Engineering a nanobody against the TonB C-terminal domain

The starting design was a 115-residue nanobody directed at a TonB C-terminal domain-containing protein from Marinobacter. It lay across a strand of the target, a neighboring helix and the adjoining loops, using all three of its complementarity-determining regions (CDRs) and part of its framework. All structures and outcomes described here came from computation, not from measurements of binding.

Target sequence: METAPTTVSADSKAGAPPSDPIPDATPADVTRISQSPSEQDPYLVRLAVHLAHELERLKIPAIGQLSEKTRMEIELHLMKNGTLTRARVTKSTGIKRIDQAAYRAALAASPYPEPPPDNDNQDRFEVELVFSPKRL

Starting nanobody: QVQLQESGGGLVQPGGSLRLSCAASGSDDPPDFMGWYRQPPGKQREWVATIYGRGKKHYADSVKGRFAISRDNAKNTVYLQMNDLKPEDTAVYYCNAALFNDESWGQGTQVTVSS

The predicted pose of the binder on its target:
Amino acid sequence: METAPTTVSADSKAGAPPSDPIPDATPADVTRISQSPSEQDPYLVRLAVHLAHELERLKIPAIGQLSEKTRMEIELHLMKNGTLTRARVTKSTGIKRIDQAAYRAALAASPYPEPPPDNDNQDRFEVELVFSPKRL
Amino acid sequence: QVQLQESGGGLVQPGGSLRLSCAASGSDDPPDFMGWYRQPPGKQREWVATIYGRGKKHYADSVKGRFAISRDNAKNTVYLQMNDLKPEDTAVYYCNAALFNDESWGQGTQVTVSS
């Protein structure tokens, strides 16, 4: 009589996808964060994408609970080497926890892509983020 | 509203050292960042160094390797250790801090590097 069945403990269901089922997550809890589709400045798009990735990585619960498309704007003060020296939320989402999380994500995302060299010494950049809940 | 009190400025010879302090008060929450700017005579204010609440530090190229920013986490105080000072470092040094959008500035402290 032996404990040979070490595998007994782990009956992996054959081929079961690792659907660690998050089946109870409501569809509205999945929120994509992106740049504004109307933004035409390629550099501002790069900044928005950079910040959006940081926010998505943090998996902020309040963002996942949004039920409708939401926007915010953040002013970033960047040095030529992309270092963030100041951030300010200039258009609120209306939800304080999301505004604060975005602000702190902006600080954590430093350094940013370097500003273009021919921008007239511009060091302030207004970035719009769009939060798009998934709806069914 | 965060209140900022600077100290530690003065007159020093080239090659000397000074340590600036900036204490933050008026809020229960620690600032999200604190930092230093300076305004040389007849020039625009320029960034020097920043420390974020999680300890990340950034420096302007002109001071990297000579200046060190640090923070006392318990006292909401930021320090700027300035070593190997040069006449070009002569300026009014300003502390700034922010808690979310609430940004504050100190009154400034004069640093003069002169023979």

Residues are numbered sequentially along each chain, not by an antibody scheme. In CDR1, Asp32 formed a salt bridge with target Arg104, and Phe33 rested on target Leu107. In CDR2, Tyr52, Lys56 and His58 made hydrogen bonds to the target's loops and the end of its helix. In CDR3, Phe100 lay between helix and strand, while Asn101 and Glu103 followed the strand. Framework Trp47 covered target Met79, Thr83 and Thr85. Each round altered the best design so far, called the parent sequence.

Round 1 tested N101K. Binder Asn101 had lain against target Arg88 and Val89, hydrogen bonding to the Val89 backbone. N101K was likely a large setback. No reliable binding arrangement emerged, perhaps because lysine was too long to keep that bond and brought positive charge close to Arg88.

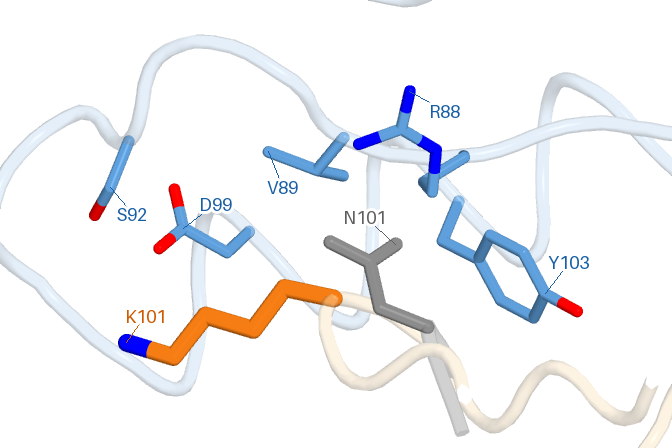
N101K near target Arg88 and Val89, with the old side chain gray, the new one orange and target residues blue. Here and below, any dashes link polar atoms that lie close in one sampled model; the text counts only contacts that most of the models share.

Round 2 tested Y52W+E103S. Binder Tyr52 had bonded to the backbone of target Leu84 and touched Leu107, while Glu103 had paired with target Arg86. The mutant was predicted to bind far less avidly than the parent sequence. It could not be placed with confidence, and either the bulkier ring or the missing salt bridge might have been responsible.

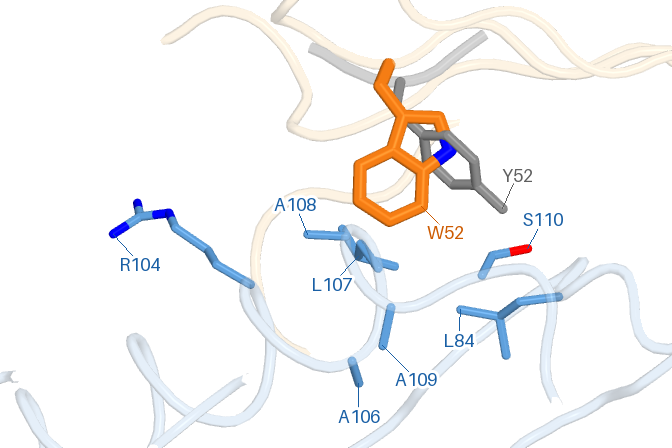
Y52W near target Leu84, Leu107 and Ser110.

Round 3 tested Y52F, removing the hydroxyl with which binder Tyr52 had reached the backbone of target Leu84. With this replacement, engagement with the target was likely enhanced, and the mutant became the parent sequence. Phe52 packed against both target Leu84 and Leu107, while binder Glu103 lost its packing on target Arg86 but kept the salt bridge. A plain ring apparently suited the two leucines better than one bearing a polar group.

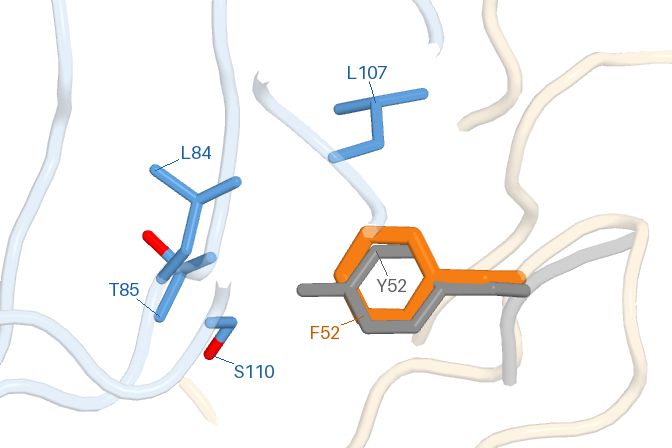
Y52F near target Leu84 and Leu107.

Round 4 tested F52L+E103D, shrinking both the binder residue on those leucines and the one paired with target Arg86. The combination was likely a large setback, and it gave no dependable pose. Hydrophobicity and charge were both conserved, which suggested that shape or reach mattered at one or both sites.

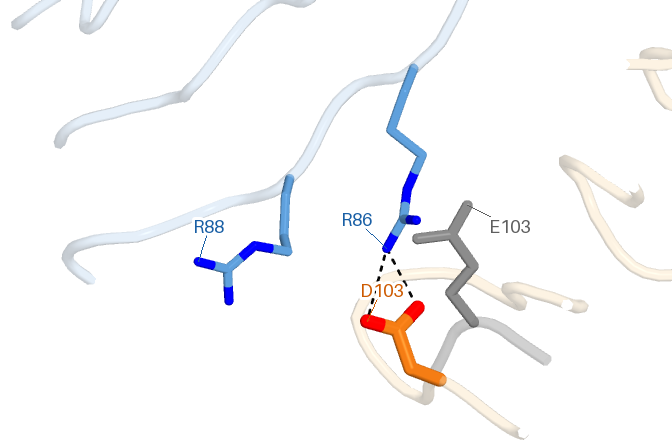
E103D near target Arg86 and Arg88.

Round 5 tested D32E+K56W. Binder Asp32 had contacted target Tyr103 and Arg104, and Lys56 had bonded to the backbone of target Ala108 and Ser110. The mutant was expected to bind much less avidly than the parent sequence. Its position on the target was uncertain, so a poor fit of the longer acid could not be distinguished from crowding by tryptophan.

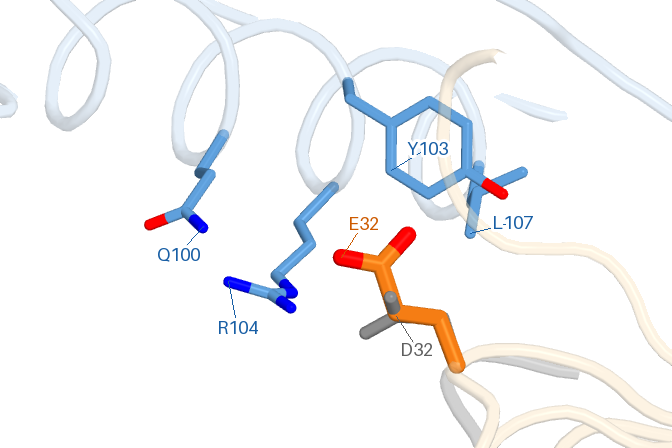
D32E near target Tyr103 and Arg104, with the variant laid onto the earlier design's pose.

Round 6 tested R54N in CDR2, where the arginine had made no steady contact with the target. Engagement was likely preserved at about the same level, and the parent sequence was retained. Asn54 only grazed target Ala108, consistent with a position at the rim of the interface.

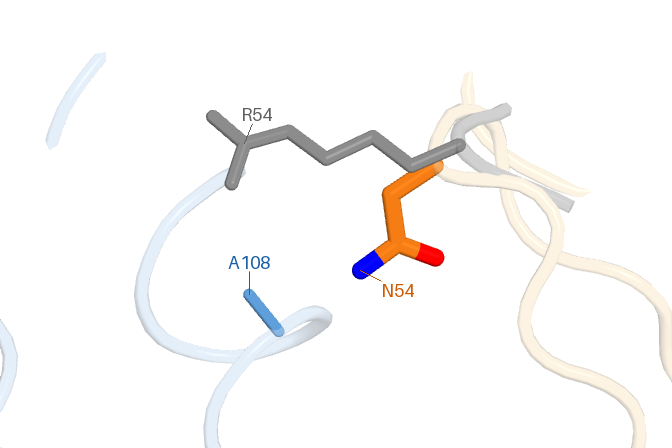
R54N near target Ala108.

Round 7 returned to N101K, now alongside Phe52, again replacing the amide bonded to the backbone of target Val89. It was likely a large setback here too. No convincing complex was modelled, suggesting that the better packing in CDR2 could not compensate for disruption along the strand.

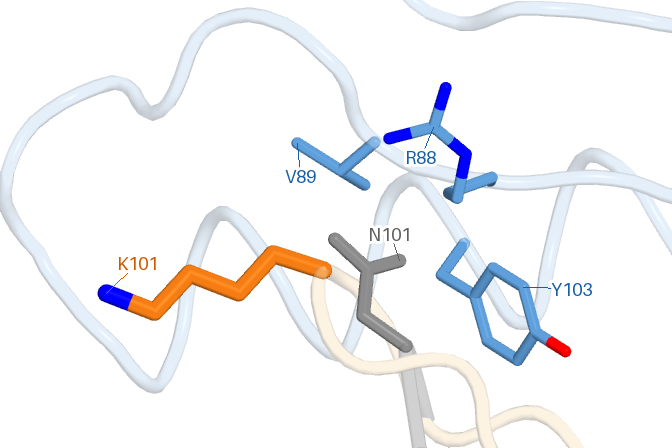
N101K near target Arg88, Val89 and Tyr103.

Round 8 tested F33Y+N101D. In the parent sequence, Phe33 touched target Arg86 and Leu107, and Asn101 held the strand at Val89. The mutant was predicted to bind less avidly and was set aside. Tyr33 added a hydrogen bond to the backbone of target Ala87, but Asp101 only brushed target Arg88 and Val89, and binder Trp47, Phe52 and His58 also lost contacts. Aspartate lacks the hydrogen bond donor of asparagine, a loss that may have outweighed any gain from tyrosine.

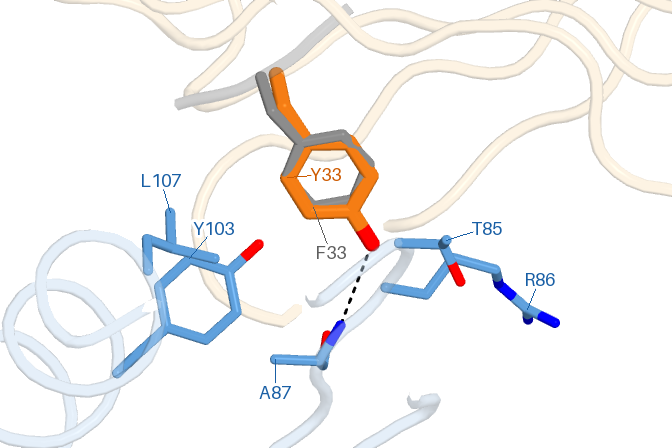
F33Y near target Arg86, Ala87 and Leu107.

Round 9 tested R54N+H58Y. Binder Arg54 had no steady partner, whereas His58 touched target Thr83 and hydrogen bonded to Ser110. With these replacements, engagement was likely enhanced, and both were carried forward. Tyr58 stayed on Thr83 and bonded to the Ser110 backbone, which binder Lys56 released, and Asn54 again grazed target Ala108. Because R54N alone had changed little, the gain probably came from tyrosine, whose longer reach may have suited this loop.

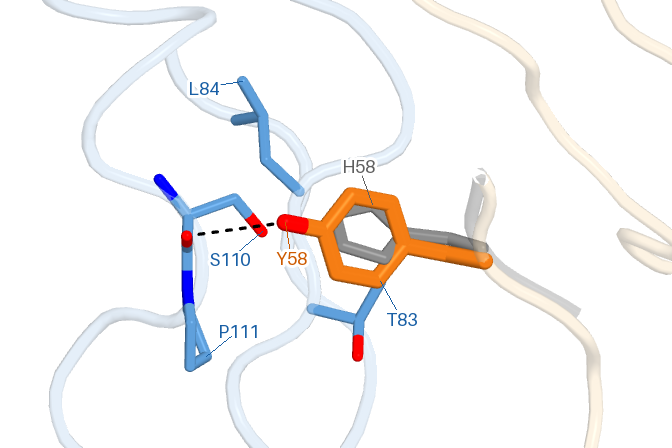
H58Y near target Thr83 and Ser110.

Round 10 tested Y58N+F100D. Binder Tyr58 had spanned target Thr83 and Ser110, and Phe100 had nestled among target Val89, Asp99, Gln100 and Tyr103. The pair was likely a setback. Asn58 bonded to the backbone of target Leu84, and Asp100 kept only a hydrogen bond to target Gln100. Binder Thr50 and Lys56 gained bonds to the target backbone, while Asp32 lost packing on target Arg104. The new polar contacts apparently did not repay the loss of the aromatic rings.

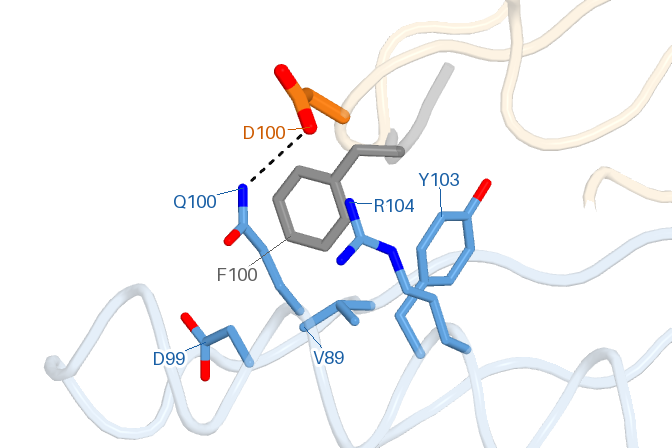
F100D near target Val89, Gln100 and Tyr103.

Round 11 tested Y58W+N101S, replacing the binder side chains that bonded to the target backbone at Ser110 and Val89. The mutant was expected to bind far less avidly than the parent sequence, and no trustworthy pose was found. Tryptophan may have been too bulky for its site, or serine too short to reach the strand.

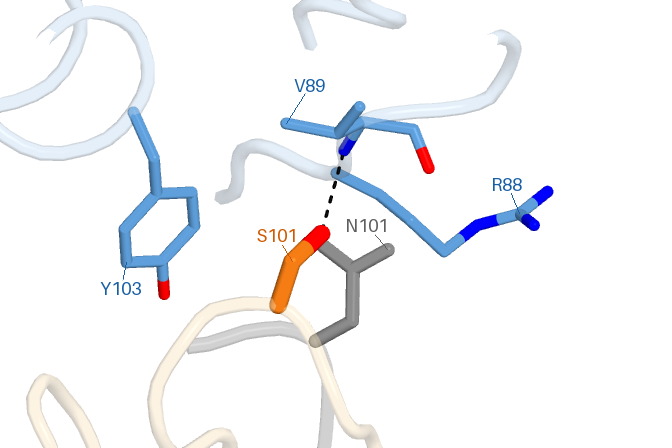
N101S near target Arg88 and Val89.

Round 12 tested F33N+Y58F. Binder Phe33 had rested on target Arg86 and Leu107, and the Tyr58 hydroxyl had reached target Ser110. With these replacements, engagement was likely severely impaired. The complex was too uncertain to interpret, although losing either the ring at position 33 or the hydroxyl at position 58 was a plausible cause.

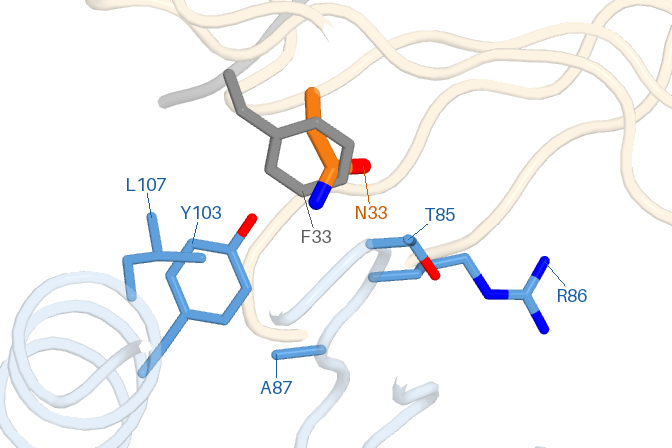
F33N near target Arg86 and Leu107.

Round 13 tested F33Y+K57I. Binder Phe33 lay on target Arg86 and Leu107, while Lys57 in CDR2 had no steady target contact. The combination was likely an improvement and became the parent sequence. Tyr33 kept the ring's packing and added the bond to the backbone of target Ala87, this time with binder Asn101 intact. That bond offered the simplest explanation, since Ile57 also made no steady contact, but neither replacement was tested alone.

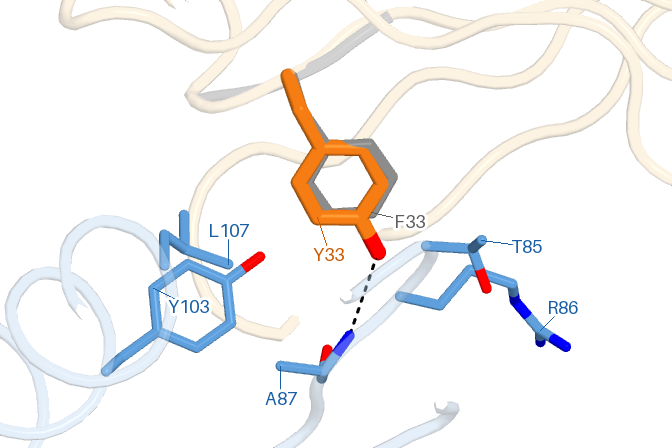
F33Y near target Arg86, Ala87 and Leu107.

Round 14 tested Y33K+F100P. Binder Tyr33 had bridged the target's strand and helix, and Phe100 had both packed against target Tyr103 and bonded to it through its own backbone. The mutant was predicted to bind far less avidly than the parent sequence and had no reliable placement. Lysine may have been repelled by target Arg86, while proline removed both an aromatic ring and a backbone hydrogen bond donor.

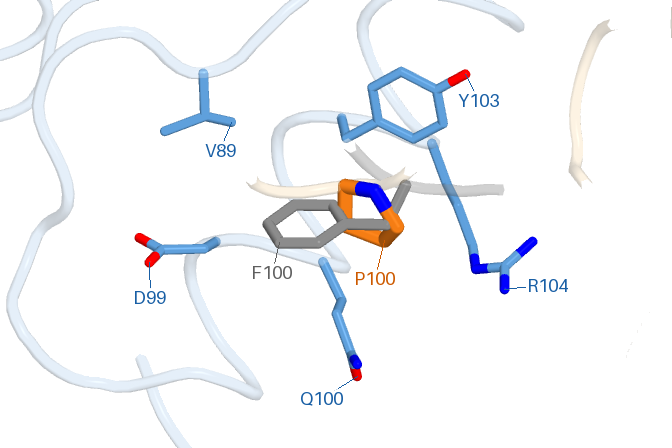
F100P near target Val89, Asp99, Gln100 and Tyr103.

Round 15 tested Y58H+F100D, changing the binder ring on target Thr83 and Ser110 and the one between target Val89 and Tyr103. Engagement was likely greatly impaired. His58 touched only Thr83, and Asp100 traded the packing of phenylalanine for a salt bridge with target Arg104. As in round 10, a new polar interaction seemed a poor exchange for the contacts lost.

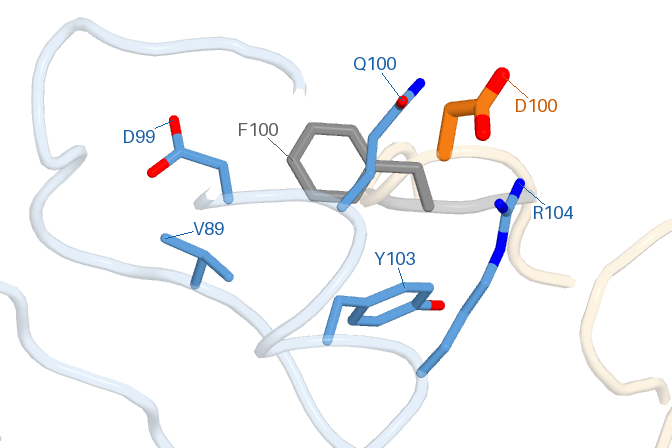
F100D near target Val89, Tyr103 and Arg104.

Round 16 tested Y33I+N54Y. Binder Tyr33 had contacted target Arg86, Ala87 and Leu107, whereas Asn54 scarcely reached target Ala108. The pair was likely a large setback. Ile33 touched target Thr85 and Leu107 but lost Arg86 and the Ala87 bond, and binder Trp105 also left Arg86. Tyr54 packed on target Leu107 and Ala108 and bonded to the Leu107 backbone, and binder Asp32, Phe52 and Asn101 gained contacts. The losses around Arg86 may have outweighed these gains, but the contacts alone did not explain so large a decline.

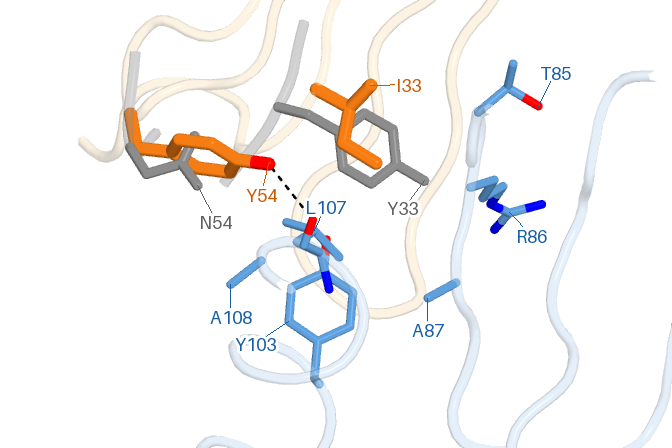
Y33I+N54Y near target Arg86, Ala87, Leu107 and Ala108.

Round 17 tested K56N. By this stage binder Lys56 only skimmed target Ala108 and Ser110. The mutant was expected to bind about as well as the parent sequence and was not adopted. Asn56 made no steady contact, and binder Tyr58 lost its packing on Ser110. The lysine had apparently contributed little in this setting.

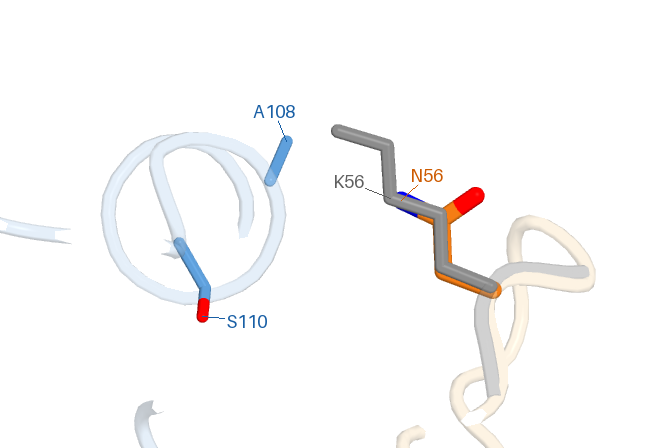
K56N near target Ala108 and Ser110.

Round 18 tested Y33F+F52Y, restoring two starting residues. Binder Tyr33 had bonded to target Ala87, and Phe52 had rested on target Leu84 and Leu107. With these replacements, engagement was likely severely impaired. Phe33 lost the Ala87 bond, Tyr52 exchanged packing on Leu84 for a bond to its backbone, and binder Asp32 lost contact with target Leu107. Together with rounds 3 and 13, this suggested that the value of a hydroxyl depended on where it sat.

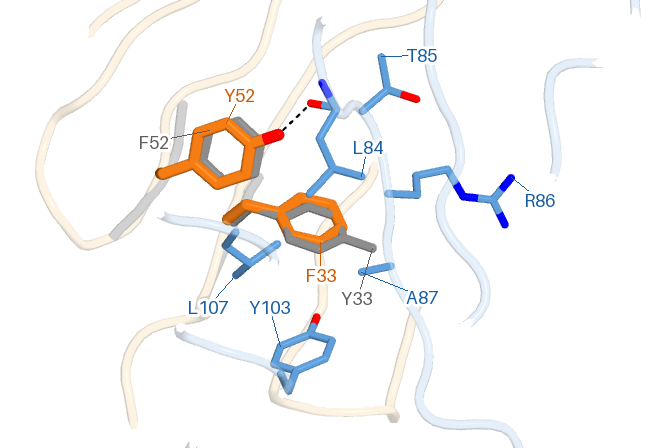
Y33F+F52Y near target Leu84, Ala87 and Leu107.

The best design was therefore the product of round 13, carrying F33Y+Y52F+R54N+K57I+H58Y. It was predicted to bind far better than the starting nanobody, with a confidently modelled interface.

Final nanobody: QVQLQESGGGLVQPGGSLRLSCAASGSDDPPDYMGWYRQPPGKQREWVATIFGNGKIYYADSVKGRFAISRDNAKNTVYLQMNDLKPEDTAVYYCNAALFNDESWGQGTQVTVSS

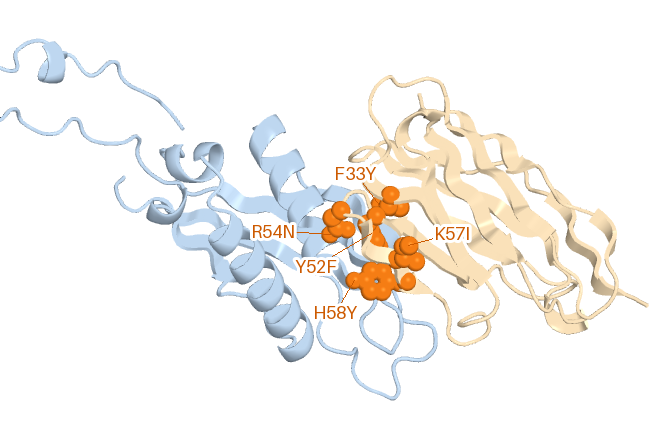
The whole final complex, with the target pale blue, the binder pale orange and side chains that differ from the start shown as orange spheres.

Against this target, the predictions favored aromatic packing combined with well-placed hydrogen bonds to the target backbone. On the binder, they favored phenylalanine at position 52 against target Leu84 and Leu107, and at position 100 between target Val89 and Tyr103. They favored tyrosine at positions 33 and 58, reaching the backbone of target Ala87 and Ser110, and asparagine at position 101 for the backbone of target Val89. In the best model, binder Asp32 and Glu103 paired with target Arg104 and Arg86, framework Tyr37 and Trp105 also lay against Arg86, and Trp47 covered the patch around target Thr83. Binder positions 54 and 56 tolerated asparagine with little predicted effect.

The predictions argued most directly against lysine at position 101 and a hydroxyl on the ring at position 52. They also disfavored every variant that removed the ring at position 33 or 100, altered the acid at 32 or 103, or put tryptophan into CDR2, although those changes were tested only in pairs and their individual costs remained uncertain.